# Designing a minibinder for D,D-heptose 1,7-bisphosphate phosphatase

The target is D,D-heptose 1,7-bisphosphate phosphatase from Actinomycetes.

Target sequence: MHRAAAPEPVLAVLFDRDDTIIEDGPFLNDPNGVRPRPGAERALRALRDRGLLVAVVTNQSGVARGLITTDQLREVNAEVDAQLGPFDSWQVCVHDDADGCECRKPRPGMVLAAAAALGVPPERCVMIGDTGGDVNAGLAAGAAAVLVPTARTRAEEVDAASAHPRARVADTITDAVHAVLREAR

Starting binder: RRRRRRRRRRRRRYREYEEKISELLKKIKELAKESGDEKLLKLLAKFKENFEELFKIDPDEPIDFEKLRDLEQEAEFLLQQLKKKKKKR

Predicted structure:
């Protein structure tokens, strides 16, 4: 079994939106409801100050389910970008699982698309999110991953992230970014 | 033998998740019938469909936690809308 760790520094960090950089609300459809999570602004600044690219990678199945319009989603994401951006790439999957798309996490399509848009190999990316879907999307693309658990995270997902050689668990987004920056040296 | 123990644990957790969502579905169904709101009844029908789809799959397959979270979020949305209807006036 080969060691999976890459010796080259990280070039980009890809974030889940909900419960990672903003507080989640069920089917957030109003830009006035955008609330950055504690530490998100500082974490993103630290990455940018070190010259790393940052992107958002988000499943938004509320669109396919008819609970969020595409215009509402655009307005919410524009507000997230205004408060926490500019992000170097936005990757948004609006599909339901029944649509059979390649972009919905845990499939790697959005991570691969982000890496391509940023001009970096996926192996130089880290995917940060609060679910096993985030971790698995990153790992399937060849990236590293950091799980930052929330109340919605399952114990099975924490166990899996702890066991994978290219994944880790961090207590906060700040801790996750600090770990990335230490290994970028 | 270790594969069999892991499979039994996964099946038990699968049933626990199914039971939890089924309990929520019962609550939503009763409140939705009282409300008579056609939009909420359509959302309930879609929720039931998604629930049945997720739990029809072979319990030996890994649980799709993204689908499970979507179901939980949809249930939360439906309950919020039904609570608003009860409090209107």
């Amino acid at each position: 079994m080969h060691r999976a760790a890459a010796p080259e520094p990280v070039l980009a960090v890809l974030f889940d939106r909900d419960d990672t950089i903003i507080e989640d609300g069920p089917f957030l459809n109003d830009p006035n409801g955008v609330r950055p999570r504690p530490g998100a602004e500082r974490a993103l600044r630290a990455l940018r100050d070190r010259g790393l690219l940052v992107a958002v990678v988000t499943n938004q199945s509320g669109v396919a389910r008819g609970l969020i319009t595409t215009d509402q989603l655009r307005e919410v994401n524009a507000e997230v970008d205004a408060q926490l951006g500019p992000f170097d790439s936005w990757q948004v999957c609006v599909h339901d699982d029944a649509d059979g798309c390649e972009c919905r996490k845990p499939r790697p399509g959005m991570v691969l698309a982000a890496a391509a848009a940023l001009g970096v190999p996926p192996e130089r990316c880290v995917m940060i999110g609060d679910t096993g879907g985030d971790v698995n999307a990153g790992l399937a693309a060849g990236a590293a991953a950091v799980l930052v658990p929330t109340a919605r995270t399952r114990a099975e997902e924490v166990d899996a992230a702890s066991a994978h050689p290219r994944a880790r668990v961090a207590d906060t987004i700040t801790d996750a970014v600090h770990a990335v920056l230490r290994e970028a040296r | 033998r270790r594969r069999r123990r892991r499979r039994r644990r996964r099946r038990r957790r699968y049933r626990e998740y199914e039971e939890k969502i089924s309990e929520l579905l019962k609550k939503i169904k009763e409140l939705a019938k009282e409300s008579g709101d056609e939009k909420l009844l359509k959302l309930l029908a879609k929720f039931k469909e998604n629930f049945e789809e997720l739990f029809k799959i072979d319990p030996d397959e890994p649980i799709d936690f993204e689908k499970l979270r979507d179901l939980e979020q949809e249930a939360e949305f439906l309950l919020q809308q039904l609570k608003k209807k009860k409090k209107k006036r």

All structures and outcomes here are computed predictions, and none comes from a laboratory measurement.

## Design 1

Q: What happens when the binder's glutamate 66, in helix 3, is changed to lysine?

A: The change is predicted to be severely damaging. Glu66 hydrogen-bonds to the target's Thr131 and rests against its Gly133, whereas the lysine variant cannot be placed reliably on the target. A positive charge may be unwelcome near the target's Arg104 and Lys105, but without a dependable structure this is only an inference. The starting design remains the parent.

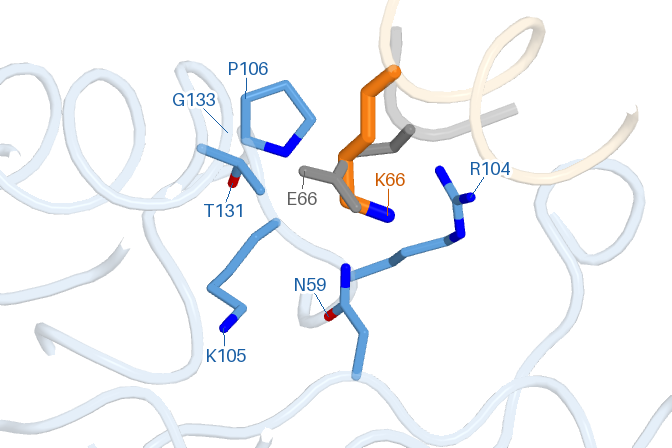
Glutamate 66 to lysine, overlaid on the parent's pose near target Arg104, Lys105, Thr131 and Gly133, with the old side chain gray, the new one orange and target residues blue. Only one of the repeated predictions is pictured each time, with dashes for its possible hydrogen bonds; only those that persist from model to model count as bonds in the text.

## Design 2

Q: How does changing arginine 13 to glutamate, in helix 1, affect the binder?

A: This is predicted to be advantageous. Arg13 lies against the target's Glu156 and forms a salt bridge with it; Glu13 makes the same kinds of contact with the target's Arg154 instead. The binder's Arg10 takes over the bridge to Glu156, although its Tyr17 and Phe65 lose touch with that residue. The likely benefit is that helix 1 now offers an opposite charge to both Arg154 and Glu156. This design becomes the parent.

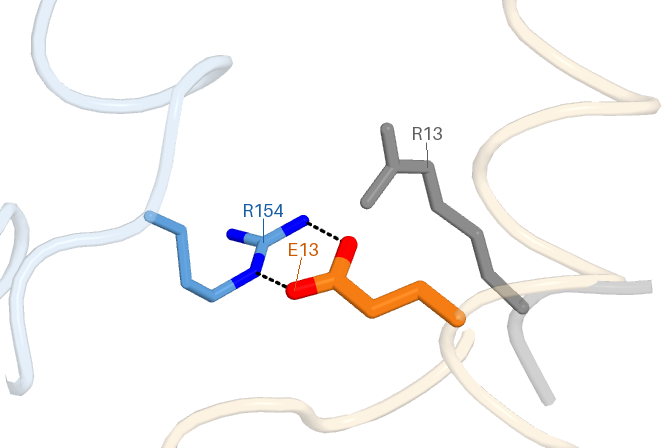
Arginine 13 to glutamate beside target Arg154, with the old binder overlaid on the new pose.

## Design 3

Q: What follows from changing tyrosine 17 to aspartate, one turn along helix 1?

A: The prediction is that it is damaging. Tyr17 only grazes the target's Arg154, while Asp17 forms a salt bridge with it. However, the binder's Glu13 loses its hold on Arg154, and its Arg10 no longer pairs with the target's Glu156. The new acid seems to compete for a partner already taken, so a gained salt bridge need not be a net gain. Tyr17 stays.

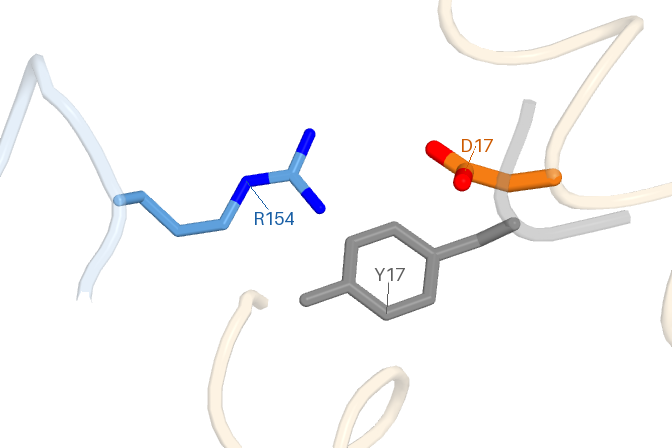
Tyrosine 17 to aspartate beside target Arg154.

## Design 4

Q: How does the binder fare with arginine 10 to isoleucine, in helix 1?

A: The change is predicted to be tolerated, with no clear gain or loss. Arg10 lies along the target's Glu156 and pairs with its charge, whereas the uncharged Ile10 hardly reaches it. The binder's Arg6, a turn earlier, bridges to Glu156 instead, which probably makes up the difference. The parent keeps Arg10.

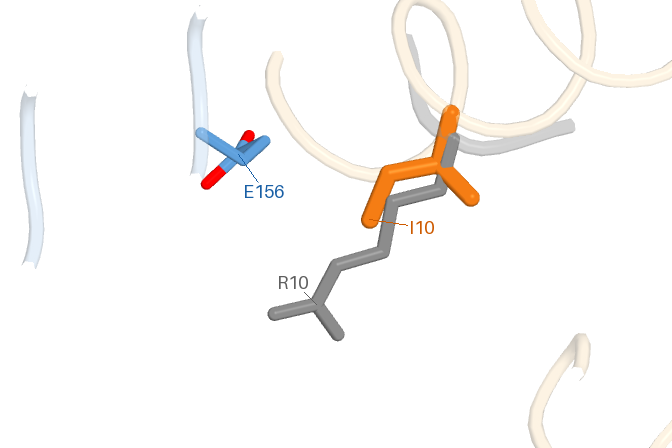
Arginine 10 to isoleucine beside target Glu156.

## Design 5

Q: What is the effect of changing the binder's glutamate 13 to aspartate?

A: Aspartate is predicted to be damaging here. It keeps the salt bridge to the target's Arg154 but no longer nestles against that side chain as Glu13 does. Aspartate is one methylene group shorter, so reach may matter as well as charge. Glu13 is retained.

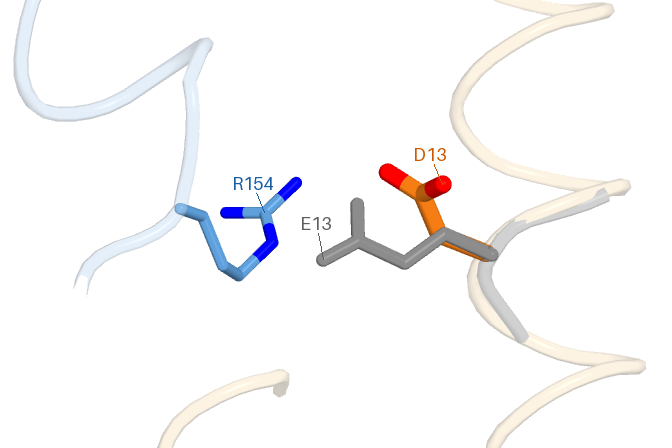
Glutamate 13 to aspartate beside target Arg154.

## Design 6

Q: What does aspartate 70 to phenylalanine, in the binder's helix 3, do?

A: It is predicted to be highly damaging. In the parent, Asp70 forms a salt bridge with the target's Arg104; with Phe70, no trustworthy arrangement of the complex emerges. A bulky, uncharged ring plausibly fits poorly where a small acid faces the target's Arg104 and Arg65. The parent is unchanged.

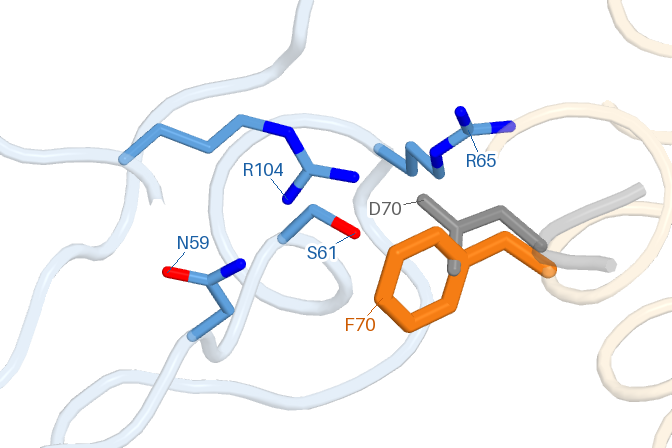
Aspartate 70 to phenylalanine, overlaid on the parent's pose near target Asn59, Ser61, Arg65 and Arg104.

## Design 7

Q: How does the binder respond to glutamate 13 to lysine?

A: A damaging effect is predicted. Glu13 pairs with the target's Arg154, but Lys13 turns to the target's Glu156, and the binder's Arg10 loses its bridge there. This resembles the starting arrangement with Arg13. A positive residue here appears to duplicate what Arg10 can do while leaving Arg154 without its helix 1 partner. The glutamate stays.

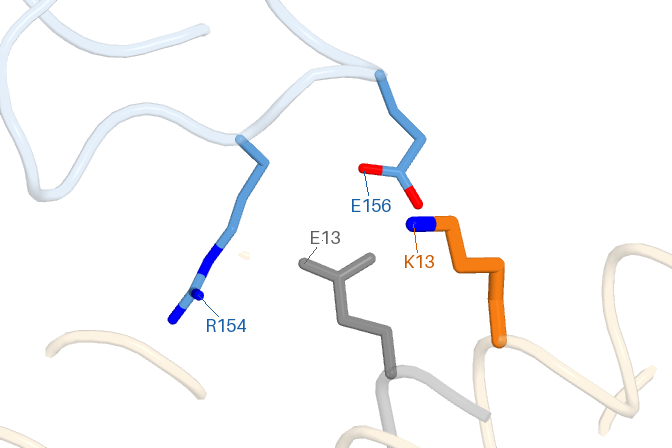
Glutamate 13 to lysine near target Arg154 and Glu156.

## Design 8

Q: What comes of changing glutamate 74 to histidine, in the binder's helix 3?

A: Histidine is predicted to be tolerated, leaving the design about level with the parent. Both side chains sit against the target's Phe27 and Leu67, and the glutamate's salt bridge to the target's Arg65 becomes a hydrogen bond. This suggests that position 74 does not need a negative charge. The change is not carried forward.

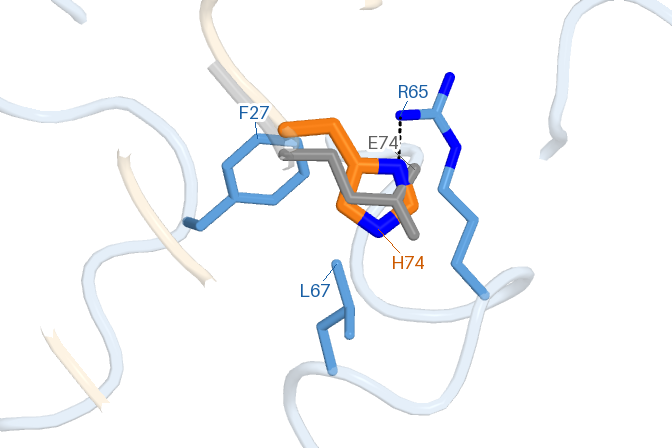
Glutamate 74 to histidine among target Phe27, Arg65 and Leu67.

## Design 9

Q: What happens when the binder takes both leucine 43 to histidine, in helix 2, and glutamate 74 to valine?

A: Together they are predicted to be advantageous. Leu43 simply leans on the target's Leu67; His43 keeps that contact, extends it to the target's Gly66 and hydrogen-bonds to the glycine's backbone. Val74 stays against the target's Phe27 but gives up the glutamate's contacts with Leu67 and Arg65. Elsewhere, the binder's Arg69 settles against the target's Arg152 and Arg154, while its Asp70 loses the bridge to target Arg104.

Histidine can combine packing with hydrogen bonding, and nonpolar valine suits an aromatic neighbor. Either could help, but neither is tried alone, so the credit is shared. Both changes enter the new parent.

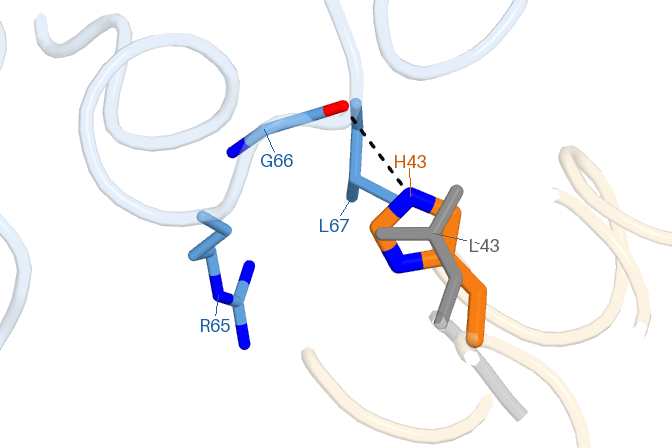
Leucine 43 to histidine near target Arg65, Gly66 and Leu67.

## Design 10

Q: What is the result of combining the binder changes tyrosine 17 to phenylalanine and arginine 69 to glutamate?

A: The pair is predicted to be strongly damaging. Arg69, in helix 3, lies against the target's Thr131, Arg152 and Arg154, hydrogen-bonds to the Arg152 backbone and pairs with Glu157. Glu69 offers only a salt bridge to Arg154. Phe17 loses the tyrosine's faint contact with Arg154, and the binder's Arg9 and Arg10 release the target's Asp159 and Glu156. Losing the Arg69 network is the likelier cause, though the changes are not separated. Neither is kept.

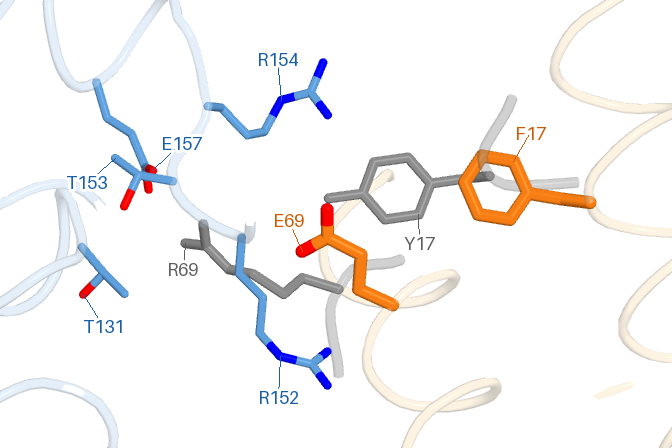
Arginine 69 to glutamate and tyrosine 17 to phenylalanine, with target Thr131, Arg152, Arg154 and Glu157.

## Design 11

Q: How does the binder do with lysine 39 to glutamine, in helix 2, plus glutamine 81 to arginine, in helix 3?

A: The predicted effect is severely damaging. In the parent, Lys39 just brushes the target's Gly66, and Gln81 its Asn29, yet the variant has no reliably modelled position on the target. Such marginal contacts do not explain so large a loss, and neither change can be singled out. The parent stands.

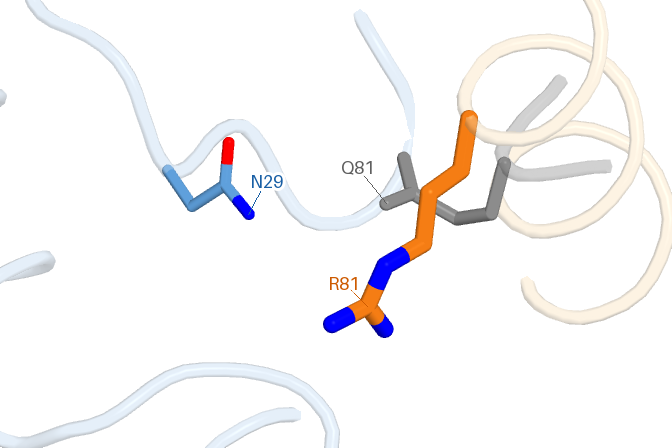
Glutamine 81 to arginine near target Asn29.

## Design 12

Q: What follows from arginine 69 to lysine together with glutamine 73 to arginine, both in the binder's helix 3?

A: This combination is predicted to be very damaging. Arg69 engages the target's Thr131, Arg152, Arg154 and Glu157, and Gln73 fits against its Pro26 and Arg152; the variant yields no dependable complex. Lysine keeps the charge but lacks arginine's flat, hydrogen-bonding guanidinium group, while Arg73 would bring a positive charge near Arg152. Either or both could be responsible, and both are dropped.

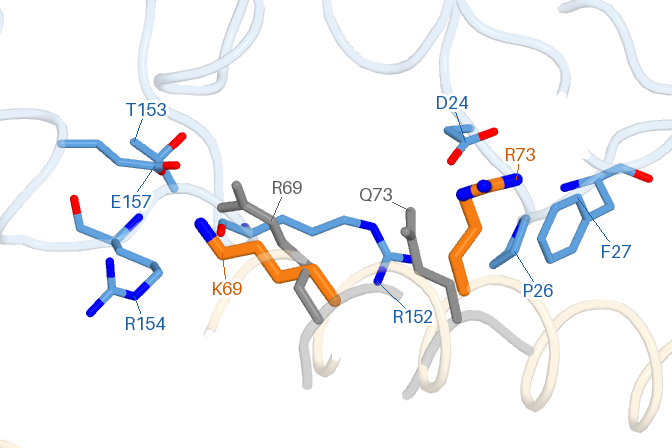
Arginine 69 to lysine and glutamine 73 to arginine, overlaid on the parent's pose near target Pro26, Phe27, Arg152, Arg154 and Glu157.

## Design 13

Q: What do arginine 10 to glutamine and glutamate 13 to tyrosine do together in helix 1?

A: They are predicted to be heavily damaging. Gln10 makes no lasting contact where Arg10 pairs with the target's Glu156, and Tyr13 rests on the target's Arg154 without the glutamate's salt bridge. The binder's Arg9 also loses its bridge to target Asp159, and its His43 the hydrogen bond to target Gly66. Since Ile10 is tolerated in an earlier parent, the loss may stem from position 13 or from removing both charges at once. The parent is retained.

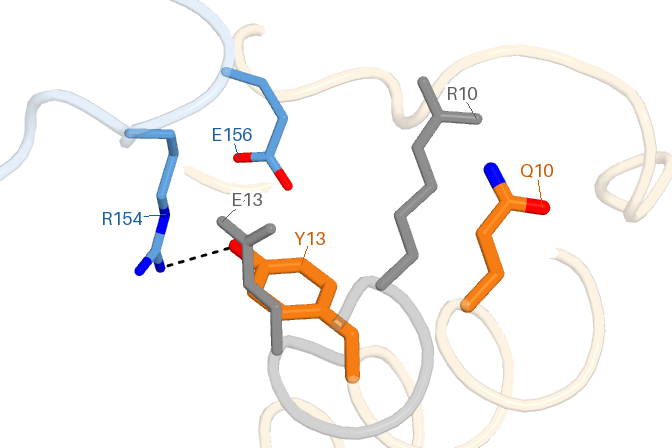
Glutamate 13 to tyrosine and arginine 10 to glutamine near target Arg154 and Glu156.

## Design 14

Q: What is the effect of glutamine 81 to glutamate, in the binder's helix 3?

A: An advantageous effect is predicted. Both side chains only skim the target's Asn29, so the contacts do not account for the gain. A longer-range effect of the negative charge is possible but unproven. This design becomes the parent.

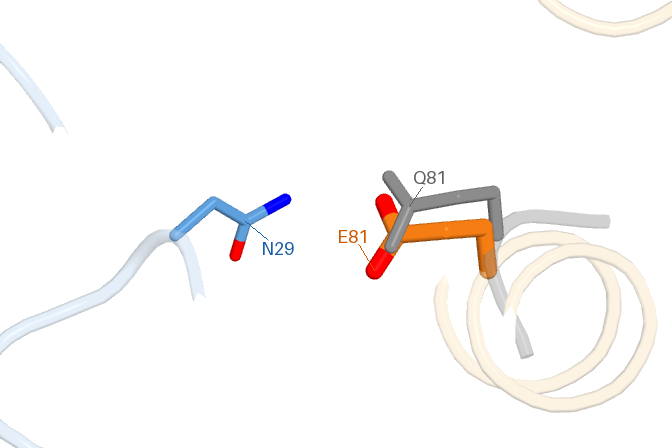
Glutamine 81 to glutamate near target Asn29.

## Design 15

Q: How does the binder fare with tyrosine 14 to phenylalanine, in helix 1?

A: The change is predicted to be tolerated and essentially neutral. Neither ring makes steady contact with the target, so removing the hydroxyl presumably costs the interface nothing. The parent keeps Tyr14.

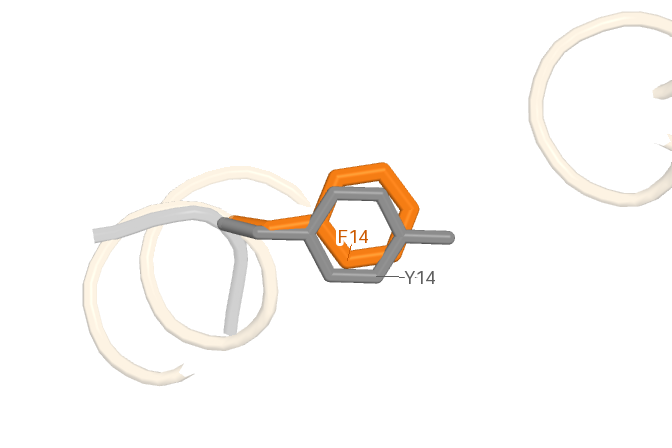
Tyrosine 14 to phenylalanine, with no target residue close enough to be drawn.

## The best design

Design 14 is the best overall, with a confidently modelled interface and a large predicted advantage over the start. It carries arginine 13 to glutamate, leucine 43 to histidine, glutamate 74 to valine and glutamine 81 to glutamate.

Final binder: RRRRRRRRRRRREYREYEEKISELLKKIKELAKESGDEKLLKHLAKFKENFEELFKIDPDEPIDFEKLRDLEQVAEFLLQELKKKKKKR

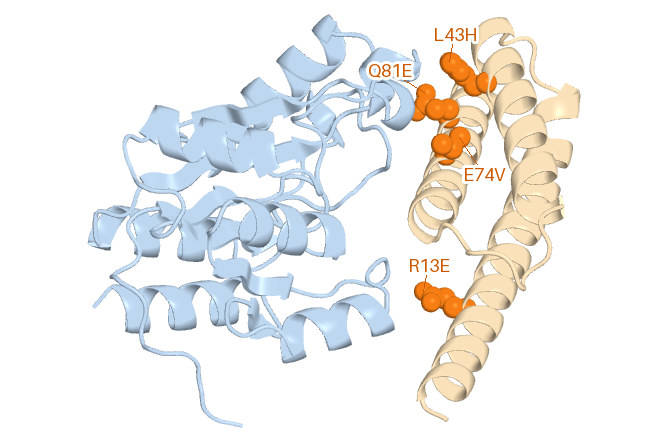
The whole final complex, with the target pale blue, the binder pale orange and side chains that differ from the start as orange spheres.

## What this target wants from a binder

On helix 1, the predictions favor complementary charges: the binder's Arg9, Arg10 and Glu13 meet the target's Asp159, Glu156 and Arg154, respectively. Glutamate at 13 does better than aspartate, lysine or arginine, while position 10 seems more forgiving when another arginine can stand in.

Helix 3 carries most of the modelled interface. The predictions favor keeping the binder's Arg69, which reaches target Thr131, Arg152, Arg154 and Glu157, though it is only ever replaced alongside another change. The binder's acidic Asp70 and Glu76 pair with target Arg65 and Arg152, and its Phe65 rests on Arg154. Its uncharged Gln73, Val74 and Phe77 cover the patch formed by target Pro26, Phe27 and Leu67. On helix 2, His43 reaches the target's Gly66 backbone and is favored in combination with Val74. Glu81 is also favored, for reasons the contacts leave open.

The predictions argue against lysine at binder position 66, a bulky aromatic ring at 70, an aspartate at 17 that competes with Glu13, and removing the charges at 10 and 13 together. They also disfavor Gln39 combined with Arg81, a reminder that even residues at the edge of the interface are not always free to change.